The target, an MGMT family protein from Desulfuromonadales: MAEKKTGLLFQCIYTLVKQIPPGYVCSYGCLAQKVGCTARTVGFALSALPARNDVPWQRIVNSRGMISPRADGGRHQLQRDLLEIEGVCFDGTNRIDLIAHGWNFP

The starting binder, a nanobody of 117 residues: QVQLVESGGGLVQAGGSLRLSCAASGISVSKNSMAWYRQDPGKQRALVARIFKDGRIRYDDSVKGRFTISRDNAKNTVHLQMNSLKPEDTAVYYCNAVEAKGRASYWGQGTQVTVSS

The predicted pose of the binder on its target:
């Protein structure tokens, strides 16, 4: 039961993330509020994605417009690369301008 | 199956030059973002240079004017020309490919560059 509910919740998260267009980002908290879960749960769902996937997880950033640090820096570097490929700009303090790039779900 | 194989590393005196090569198979260097990273012992890998699919290039500030990234689409190879080498450039250098569609990153095994004073 718990595993089945978790799987449905993760799929809901992935579906909503897929609605974010290239060049835009959303915070963990804003996505969590839209889904009806916690920001931590959003983080777990994104970290559970396989290495090759079709969910644009790179478009989820923290509320400061920053990529969340990770222990080894591996996935956070890929996230930055993917966002730069989409045309997202980072300022001198490694922040994304959420006014310019923030996504508001309808 | 994606494979990246680095070559061209070695020992060189300060002020010298090296040319690193990355031969790619299973992925097109012209259709993906290609990069060189370096890794110092006990540290995370750091970007040295990146060439984007559209031809834009980004360098770390510490190598601007000394290093040049390029790609040879016919040979499916990426290069890093390293001039005016300093002892601080000593590291393992890795080739990296980012496939945006699959949100996937691929790495070579690395090649050692050692710059002696």
């Amino acid at each position: 039961m718990a595993e089945k509910k978790t799987g449905l919740l993760f799929q809901c998260i992935y579906t909503l993330v897929k609605q974010i267009p290239p060049g835009y980002v959303c915070s963990y908290g804003c996505l969590a509020q839209k889904v009806g879960c916690t920001a931590r749960t959003v983080g777990f769902a994104l970290s559970a994605l396989p290495a090759r996937n079709d969910v644009p997880w790179q478009r989820i950033v923290n509320s400061r417009g920053m990529i969340s640090p990770r222990a080894d820096g591996g996935r956070h570097q890929l996230q930055r690369d993917l966002l730069e490929i989409e045309g997202v700009c980072f300022d001198g303090t490694n922040r994304i301008d959420l006014i310019a790039h923030g996504w508001n779900f309808p | 199956q994606v494979q990246l194989v680095e070559s061209g590393g070695g020992l060189v005196q300060a002020g010298g030059s090296l040319r690193l090569s990355c031969a790619a198979s299973g992925i097109s260097v012209s259709k993906n973002s290609m990069a060189w990273y370096r890794q110092d012992p006990g540290k995370q890998r750091a970007l040295v240079a990146r060439i984007f699919k559209d031809g834009r290039i980004r360098y770390d500030d510490s190598v601007k004017g000394r290093f040049t990234i390029s790609r040879d689409n016919a040979k499916n190879t990426v290069h890093l020309q390293m001039n005016s080498l300093k002892p601080e450039d000593t590291a393992v250098y890795y080739c990296n490919a980012v496939e945006a569609k699959g949100r996937a990153s691929y790495w070579g095994q690395g090649t050692q560059v050692t710059v002696s004073s």

Residues are numbered sequentially along each chain, not by an antibody scheme. The site comprised a target loop, Ala51 to Pro56, the adjoining helical Trp57 and Gln58, and a helical stretch presenting Gln77, Leu78, Asp81, Leu82, Glu84 and Ile85. The starting binder met the loop with CDR3 and the helical stretch with all three CDRs, while its framework Tyr37 hydrogen-bonded to target Gln77 and Asp81.

Every structure and outcome here came from computational prediction of the interface, and none was measured. Each variant was made from the baseline, the best design up to that point, and compared with it.

## Variant 1: S105L

Ser105, in the binder's CDR3, rested against target Leu78. With leucine there, the design ranked far lower and was dropped. No reliable complex could be modelled. Leucine might seem a natural partner for another leucine, but there was probably too little room for it.

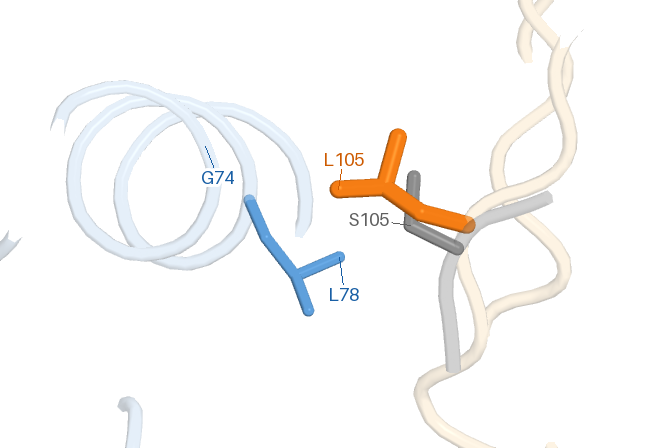
S105L near target Gly74 and Leu78, with the old side chain in gray, the new one in orange and target residues in blue. Only one of the repeated predictions is pictured each time, with dashes for its possible hydrogen bonds; some don't hold up in repeat predictions, and the text doesn't count them.

## Variant 2: Y106F

Y106F removed the hydroxyl from a CDR3 tyrosine that only grazed target Arg52. The ranking hardly moved, and tyrosine stayed. Phenylalanine made the same glancing contact, suggesting that the hydroxyl contributed little in this design.

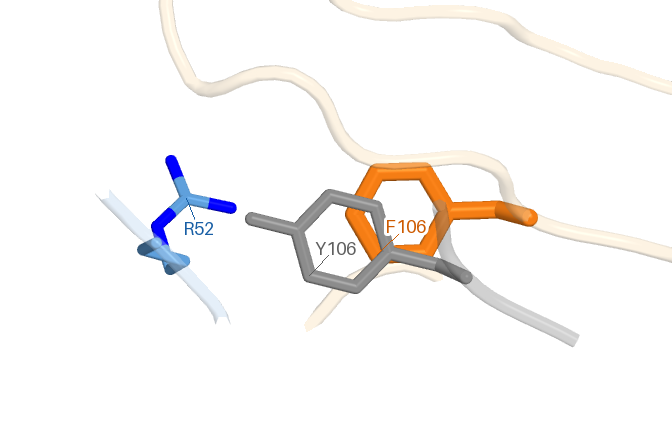
Y106F beside target Arg52.

## Variant 3: K101R/G102L/R103H

In CDR3, Lys101 brushed target Asn53, and Gly102 brushed target Ala51 to Asn53. Arg103 lay against target Val55, Pro56 and Leu82 and hydrogen-bonded to Gln58 and the Val55 backbone, though it sat near the like-charged target Arg59.

This variant was predicted to bind worse and was set aside. Arg101 had no consistent partner, and Leu102 remained peripheral. His103 kept much of the arginine's footprint, added target Asp54 and moved its backbone hydrogen bond to target Asn53. These contacts did not explain the decline, and no single mutation could be blamed.

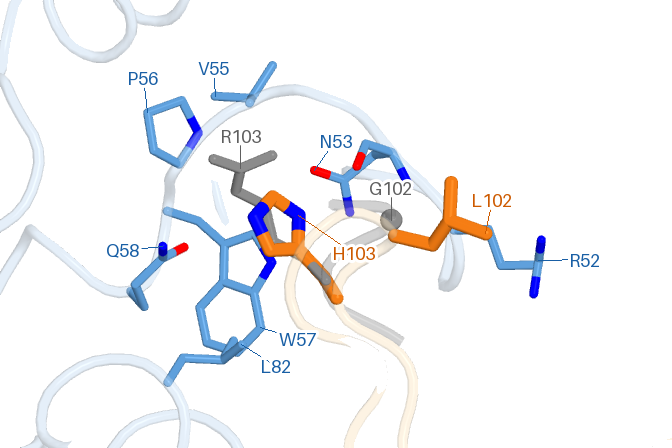
G102L and R103H with target Arg52, Asn53, Val55 to Gln58 and Leu82.

## Variant 4: R58W

The binder's Arg58, in CDR2, formed a salt bridge with target Glu84 while lying near target Arg80. Tryptophan ranked lower, so arginine was retained. The bulky ring found no lasting contact, and the variant apparently gave up a charge pair with nothing to compensate.

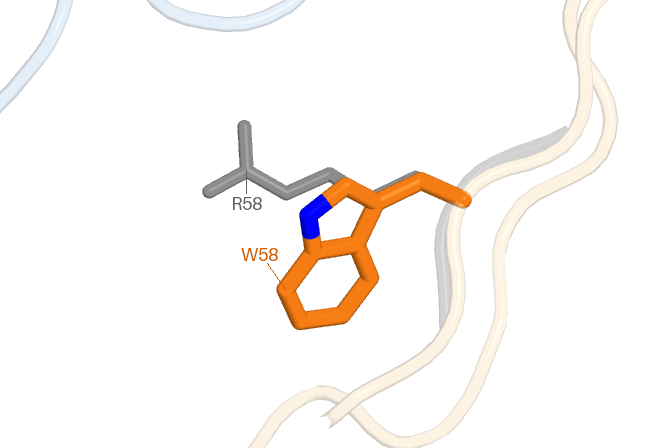
R58W, with the old binder laid onto the new pose and no target residue close enough to draw.

## Variant 5: F52Q/R103H/A104Y

The binder's Phe52, in CDR2, leaned on target Ile85. In CDR3, Arg103 held the target around Val55 and Gln58, while Ala104 just reached target Arg52 and Leu78. Together the mutations ranked higher, and all three entered the baseline.

Gln52 still met target Ile85. His103 hydrogen-bonded to the backbone of target Asn53 and Val55 and lay along Asp54 to Trp57, while Tyr104 settled against target Ala51 and Arg52. The binder's Arg50 also gained target Ile85, and Ser105 drew back from target Leu78. A closer fit to the loop, without the repulsion from target Arg59, plausibly helped, although the credit belonged to the set.

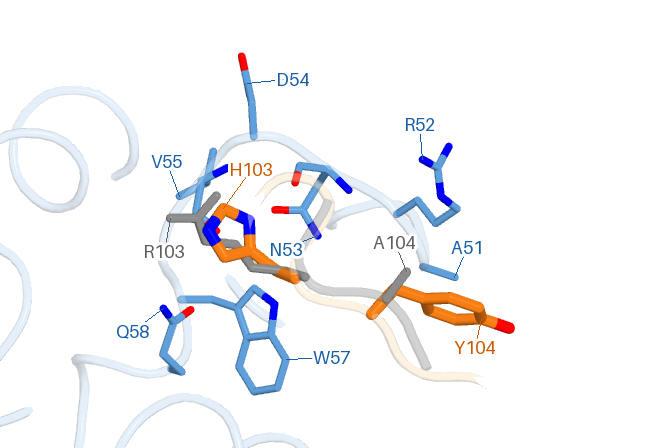
R103H and A104Y with target Ala51 to Val55, Trp57 and Gln58.

## Variant 6: S33D/R50A/Y104F

Ser33 in CDR1 touched target Ile85, Arg50 in CDR2 touched Ile85 and formed a salt bridge with target Asp81, and Tyr104 covered target Ala51 and Arg52. Predicted binding was far worse, and the baseline stood. The complex could not be placed with confidence. Removing a positive charge and adding a negative one near an acidic helix was a likely cause, though the effects were not separated.

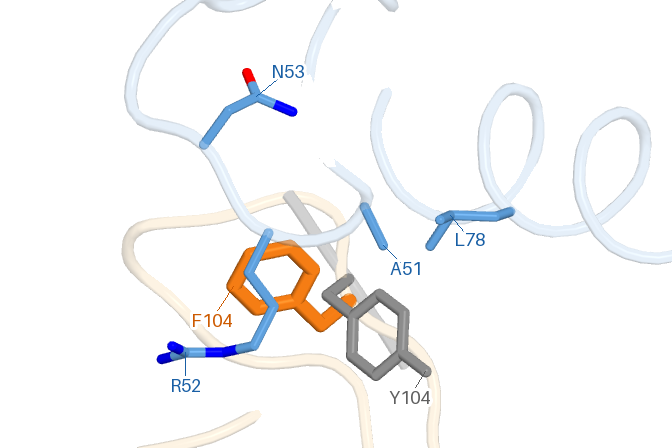
Y104F near target Ala51, Arg52, Asn53 and Leu78, with the variant laid onto the earlier design's pose.

## Variant 7: Q52F/E99Q/K101T

The binder's Gln52 contacted target Ile85. In CDR3, Glu99 formed a salt bridge with target Arg52, and Lys101 skimmed target Asn53 and Asp54. The combination ranked lower and was not kept.

The restored Phe52 met target Ile85, and Thr101 skimmed Asn53. Gln99 offered target Arg52 only a neutral hydrogen bond. Elsewhere His103 gained target Leu82, and Arg50 lost target Ile85. The missing charge pair may have mattered, but the other mutations could have contributed.

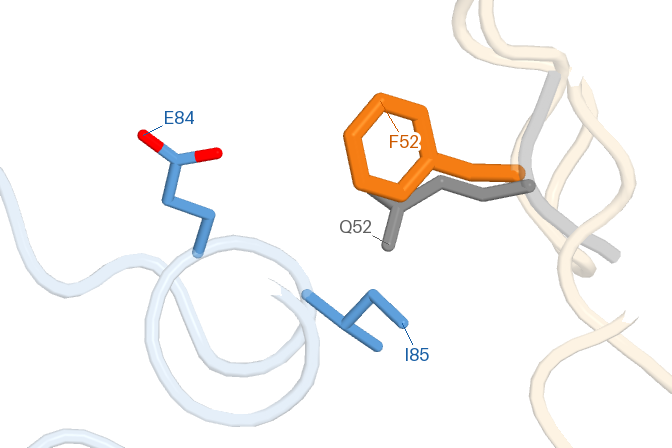
Q52F beside target Glu84 and Ile85.

## Variant 8: V98I/E99D/S105E

Within CDR3, Val98 nestled against target Leu82 and Ile85, Glu99 paired with target Arg52, and Ser105 lightly touched target Leu78. Changing all three sent the design far down the ranking, and it was discarded. No dependable pose emerged. Isoleucine may have crowded the helix, aspartate may have fallen short of the arginine, or glutamate may have been too large for position 105.

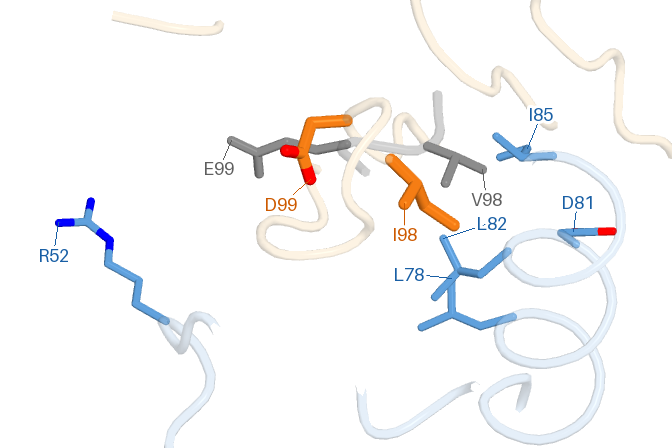
V98I and E99D with target Arg52, Leu78, Asp81, Leu82 and Ile85.

## Variant 9: G102L

In the baseline, the binder's Gly102 made a backbone-to-backbone hydrogen bond with target Asn53. Leucine was predicted to bind better and was carried forward. It preserved that bond and laid its side chain against target Arg52, probably benefiting from the arginine's nonpolar stem. His103 also reached target Leu82, and the binder's Arg58 no longer lay close to target Arg80.

The same mutation had been part of the lower-ranked variant 3, so a group's result need not hold for each member in another setting.

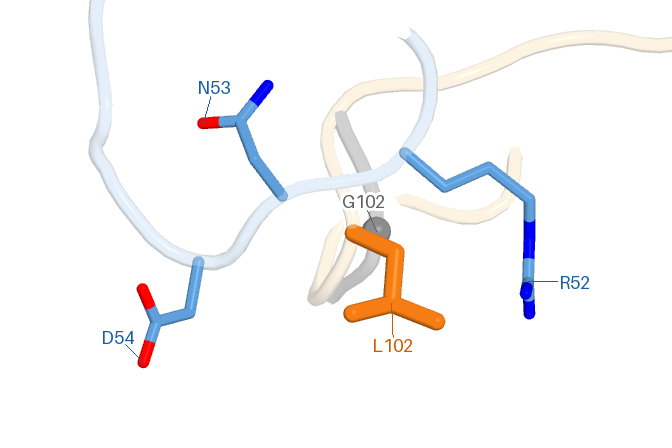
G102L with target Arg52, Asn53 and Asp54.

## Variant 10: A100V

Ala100, in CDR3, made only faint contact with target Leu82. The valine variant ranked higher and became the baseline. Its branched side chain reached target Ile85, likely burying more of the helix's hydrophobic face for a modest increase in size.

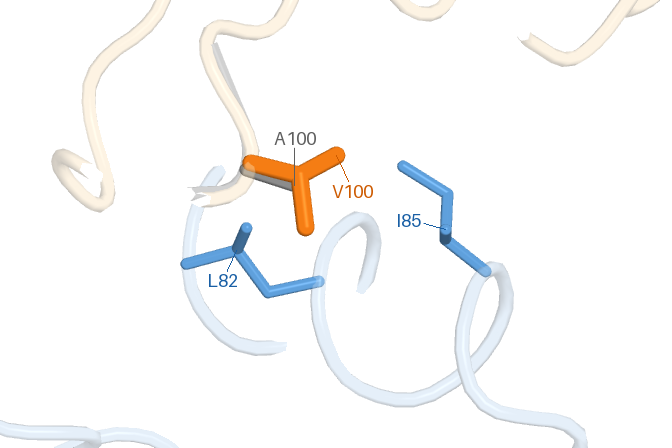
A100V beside target Leu82 and Ile85.

## Variant 11: R50L

The binder's Arg50 both paired with target Asp81 and rested on target Ile85. Leucine ranked far lower, and arginine remained. The prediction yielded no trustworthy complex. Leucine could offer nonpolar surface but no charge, which pointed to the salt bridge as an anchor and suggested that R50A could have accounted for variant 6.

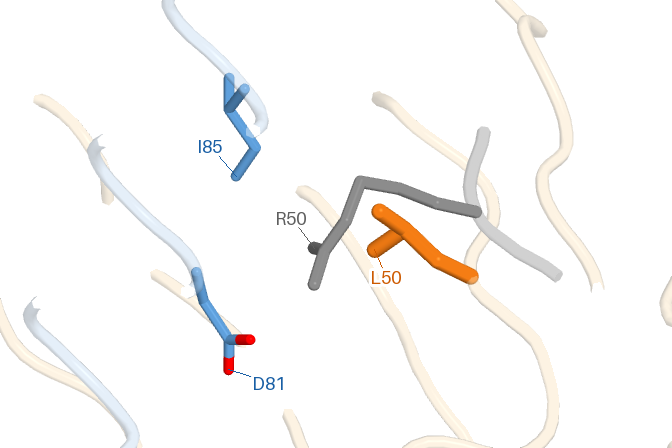
R50L with target Asp81 and Ile85.

## Variant 12: Y104F

The binder's Tyr104 lay across target Ala51 and Arg52. Removing its hydroxyl left predicted binding about the same, and the baseline kept tyrosine. Phenylalanine covered the same residues, so the ring seemed to be the useful part. Y104F was therefore an unlikely culprit in variant 6.

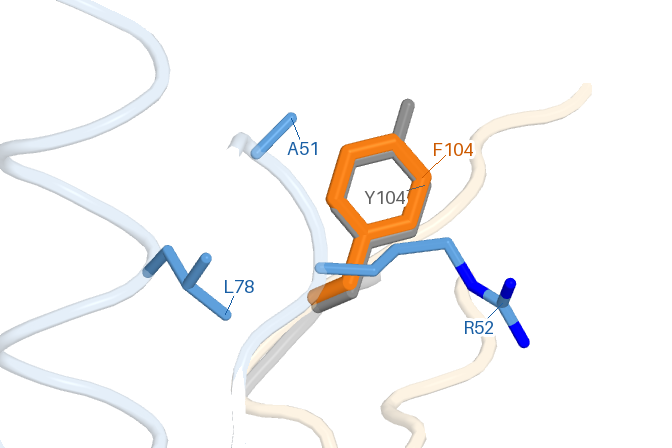
Y104F with target Ala51, Arg52 and Leu78.

## Variant 13: E99R

E99R reversed the charge of the binder residue that formed a salt bridge with target Arg52. The variant was predicted to bind far worse and was rejected. Arg99 made no stable contact, and Leu102 lost its packing against target Arg52. Replacing attraction with repulsion probably unsettled this part of the interface.

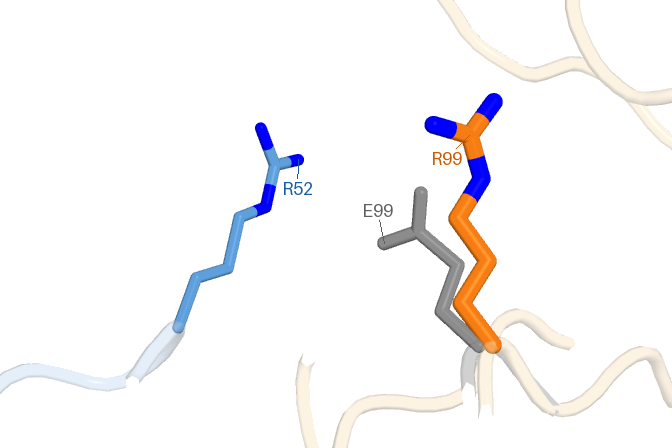
E99R near target Arg52.

## Variant 14: K101F

The binder's Lys101 sat at the fringe of target Asn53 and Asp54. Phenylalanine ranked about level with it and was not adopted. The ring stayed just as peripheral, and although Leu102 lost contact with target Arg52, no clear penalty followed. Hydrophobic bulk apparently gained little where it had nothing to bury.

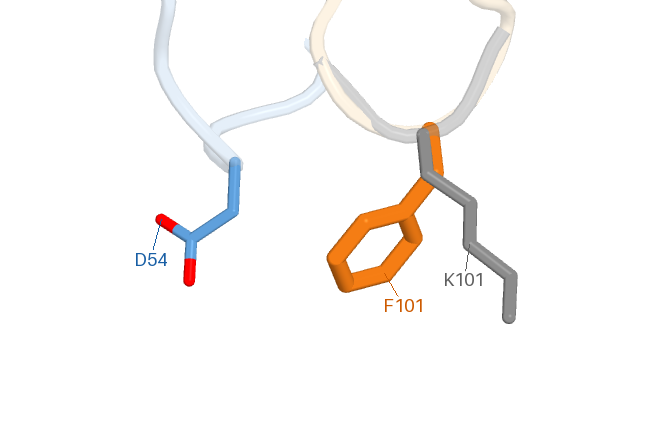
K101F near target Asp54.

## Variant 15: S105A

The binder's Ser105 was in marginal contact with target Leu78. Alanine made no appreciable difference to the ranking, so serine stayed. The light contact persisted. Taken with the leucine and glutamate variants, this suggested that small size mattered more than the hydroxyl.

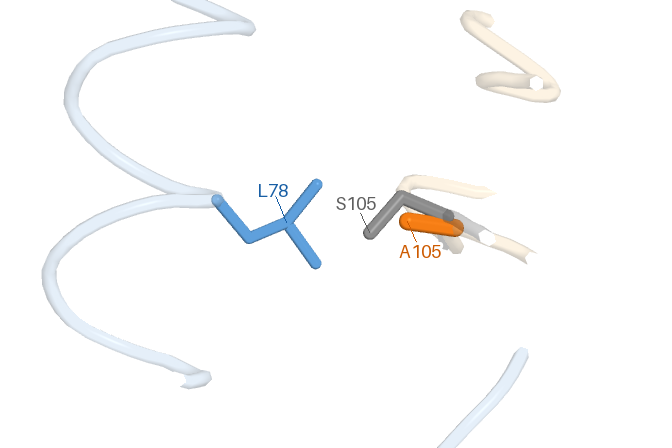
S105A beside target Leu78.

## Variant 16: S33Y/R58L/Y104I

On the binder, Ser33 touched target Ile85, Arg58 paired with target Glu84, and Tyr104 covered target Ala51 and Arg52. This trio ranked far lower and went no further.

Tyr33 and Ile104 kept their predecessors' partners, but Leu58 had none, and the binder's Gln52 lost target Ile85. The large tyrosine may have displaced that glutamine. The lost salt bridge and the lost ring at 104 were also possible causes.

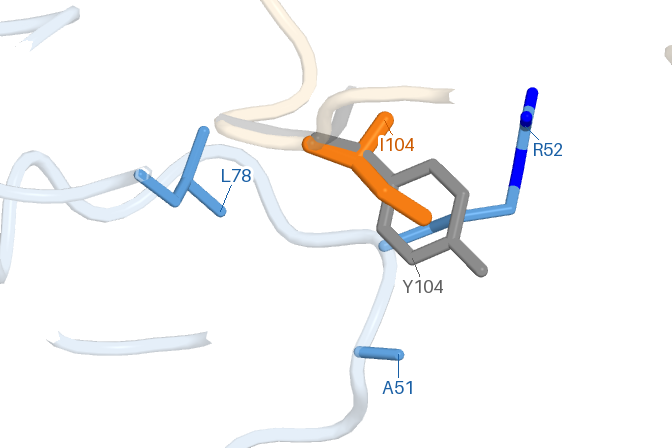
Y104I with target Ala51, Arg52 and Leu78.

## Variant 17: R58T

R58T put a short polar residue in place of the binder arginine paired with target Glu84. Predicted binding was essentially unchanged, and the baseline held. Thr58 made no persistent contact, but the binder's Arg50 took up a salt bridge with target Glu84. That handover, not seen with tryptophan or leucine at 58, may explain why threonine was tolerated.

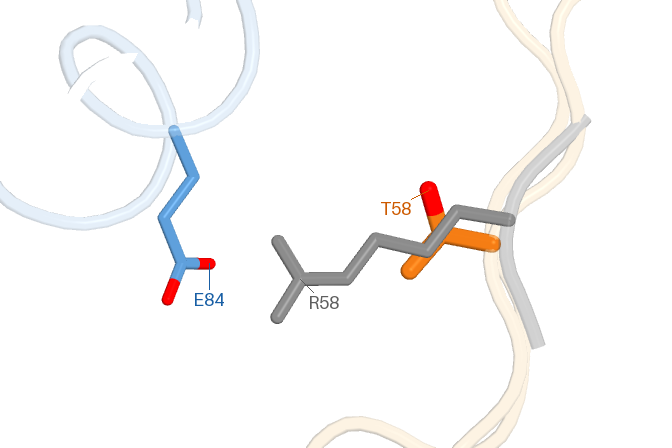
R58T near target Glu84.

## Variant 18: K101R

The binder's Lys101, which grazed target Asn53 and Asp54, was exchanged for arginine. The two designs ranked about equally, and lysine was kept. Arginine grazed the same residues without forming a salt bridge, consistent with a position that contributed little.

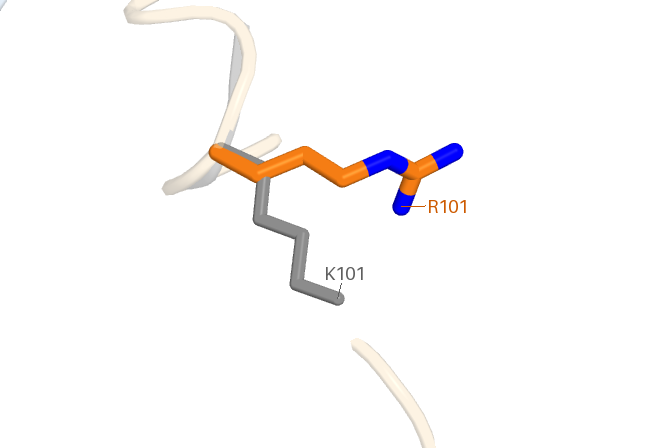
K101R, with no target residue close enough to draw.

## Variant 19: E99W

Tryptophan replaced the binder's Glu99, the salt-bridge partner of target Arg52. The result ranked lower, leaving the baseline intact. An aromatic ring can stack against arginine, but Trp99 found no regular contact, and Val100 slipped away from target Ile85. Every replacement of Glu99, alone or in company, had lowered the ranking, suggesting that its charge, and perhaps its length, mattered.

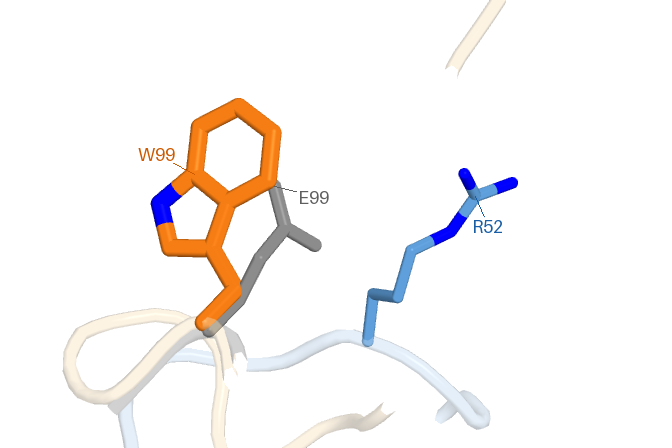
E99W near target Arg52.

## The final design and its site

The best design overall was variant 10: QVQLVESGGGLVQAGGSLRLSCAASGISVSKNSMAWYRQDPGKQRALVARIQKDGRIRYDDSVKGRFTISRDNAKNTVHLQMNSLKPEDTAVYYCNAVEVKLHYSYWGQGTQVTVSS

It carried F52Q/A100V/G102L/R103H/A104Y, ranked far higher than the start and had a confidently predicted interface.

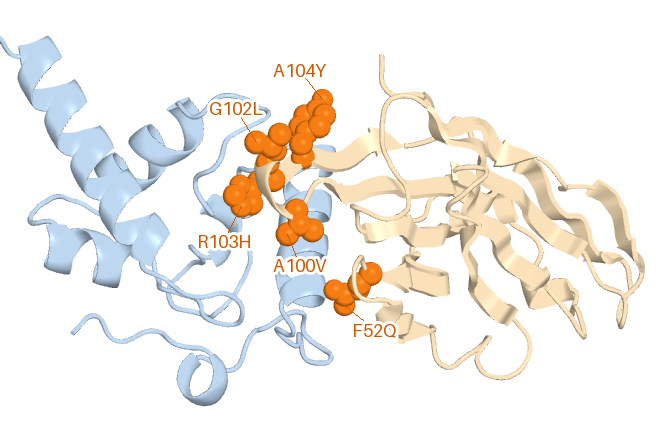
The final complex, with the target in pale blue, the binder in pale orange and the side chains that differ from the start as orange spheres.

Along the target's helix, the predictions favored a positive charge with long reach and compact nonpolar packing. The binder's Arg50 paired with target Asp81, and Arg58 with target Glu84, though Arg50 could take over that role. Val98 and Val100 covered the patch formed by target Leu82 and Ile85, with Ser33 and Gln52 alongside. Tyr37 kept its hydrogen bonds to target Gln77 and Asp81 but was never varied.

At the target's loop, the predictions favored surrounding Arg52 with a glutamate at binder position 99, a leucine at 102 and an aromatic ring, tyrosine or phenylalanine, at 104. Tyr106 also hydrogen-bonded to that arginine in the final model. His103 bonded to the target backbone at Asn53 and Val55, although its benefit was never tested alone.

Position 101 tolerated varied side chains without gain. The predictions argued against removing the charge at 50, neutralizing or reversing it at 99, placing a bulky hydrophobe at 58, or putting a large side chain at 105, where serine or alanine fitted beside target Leu78.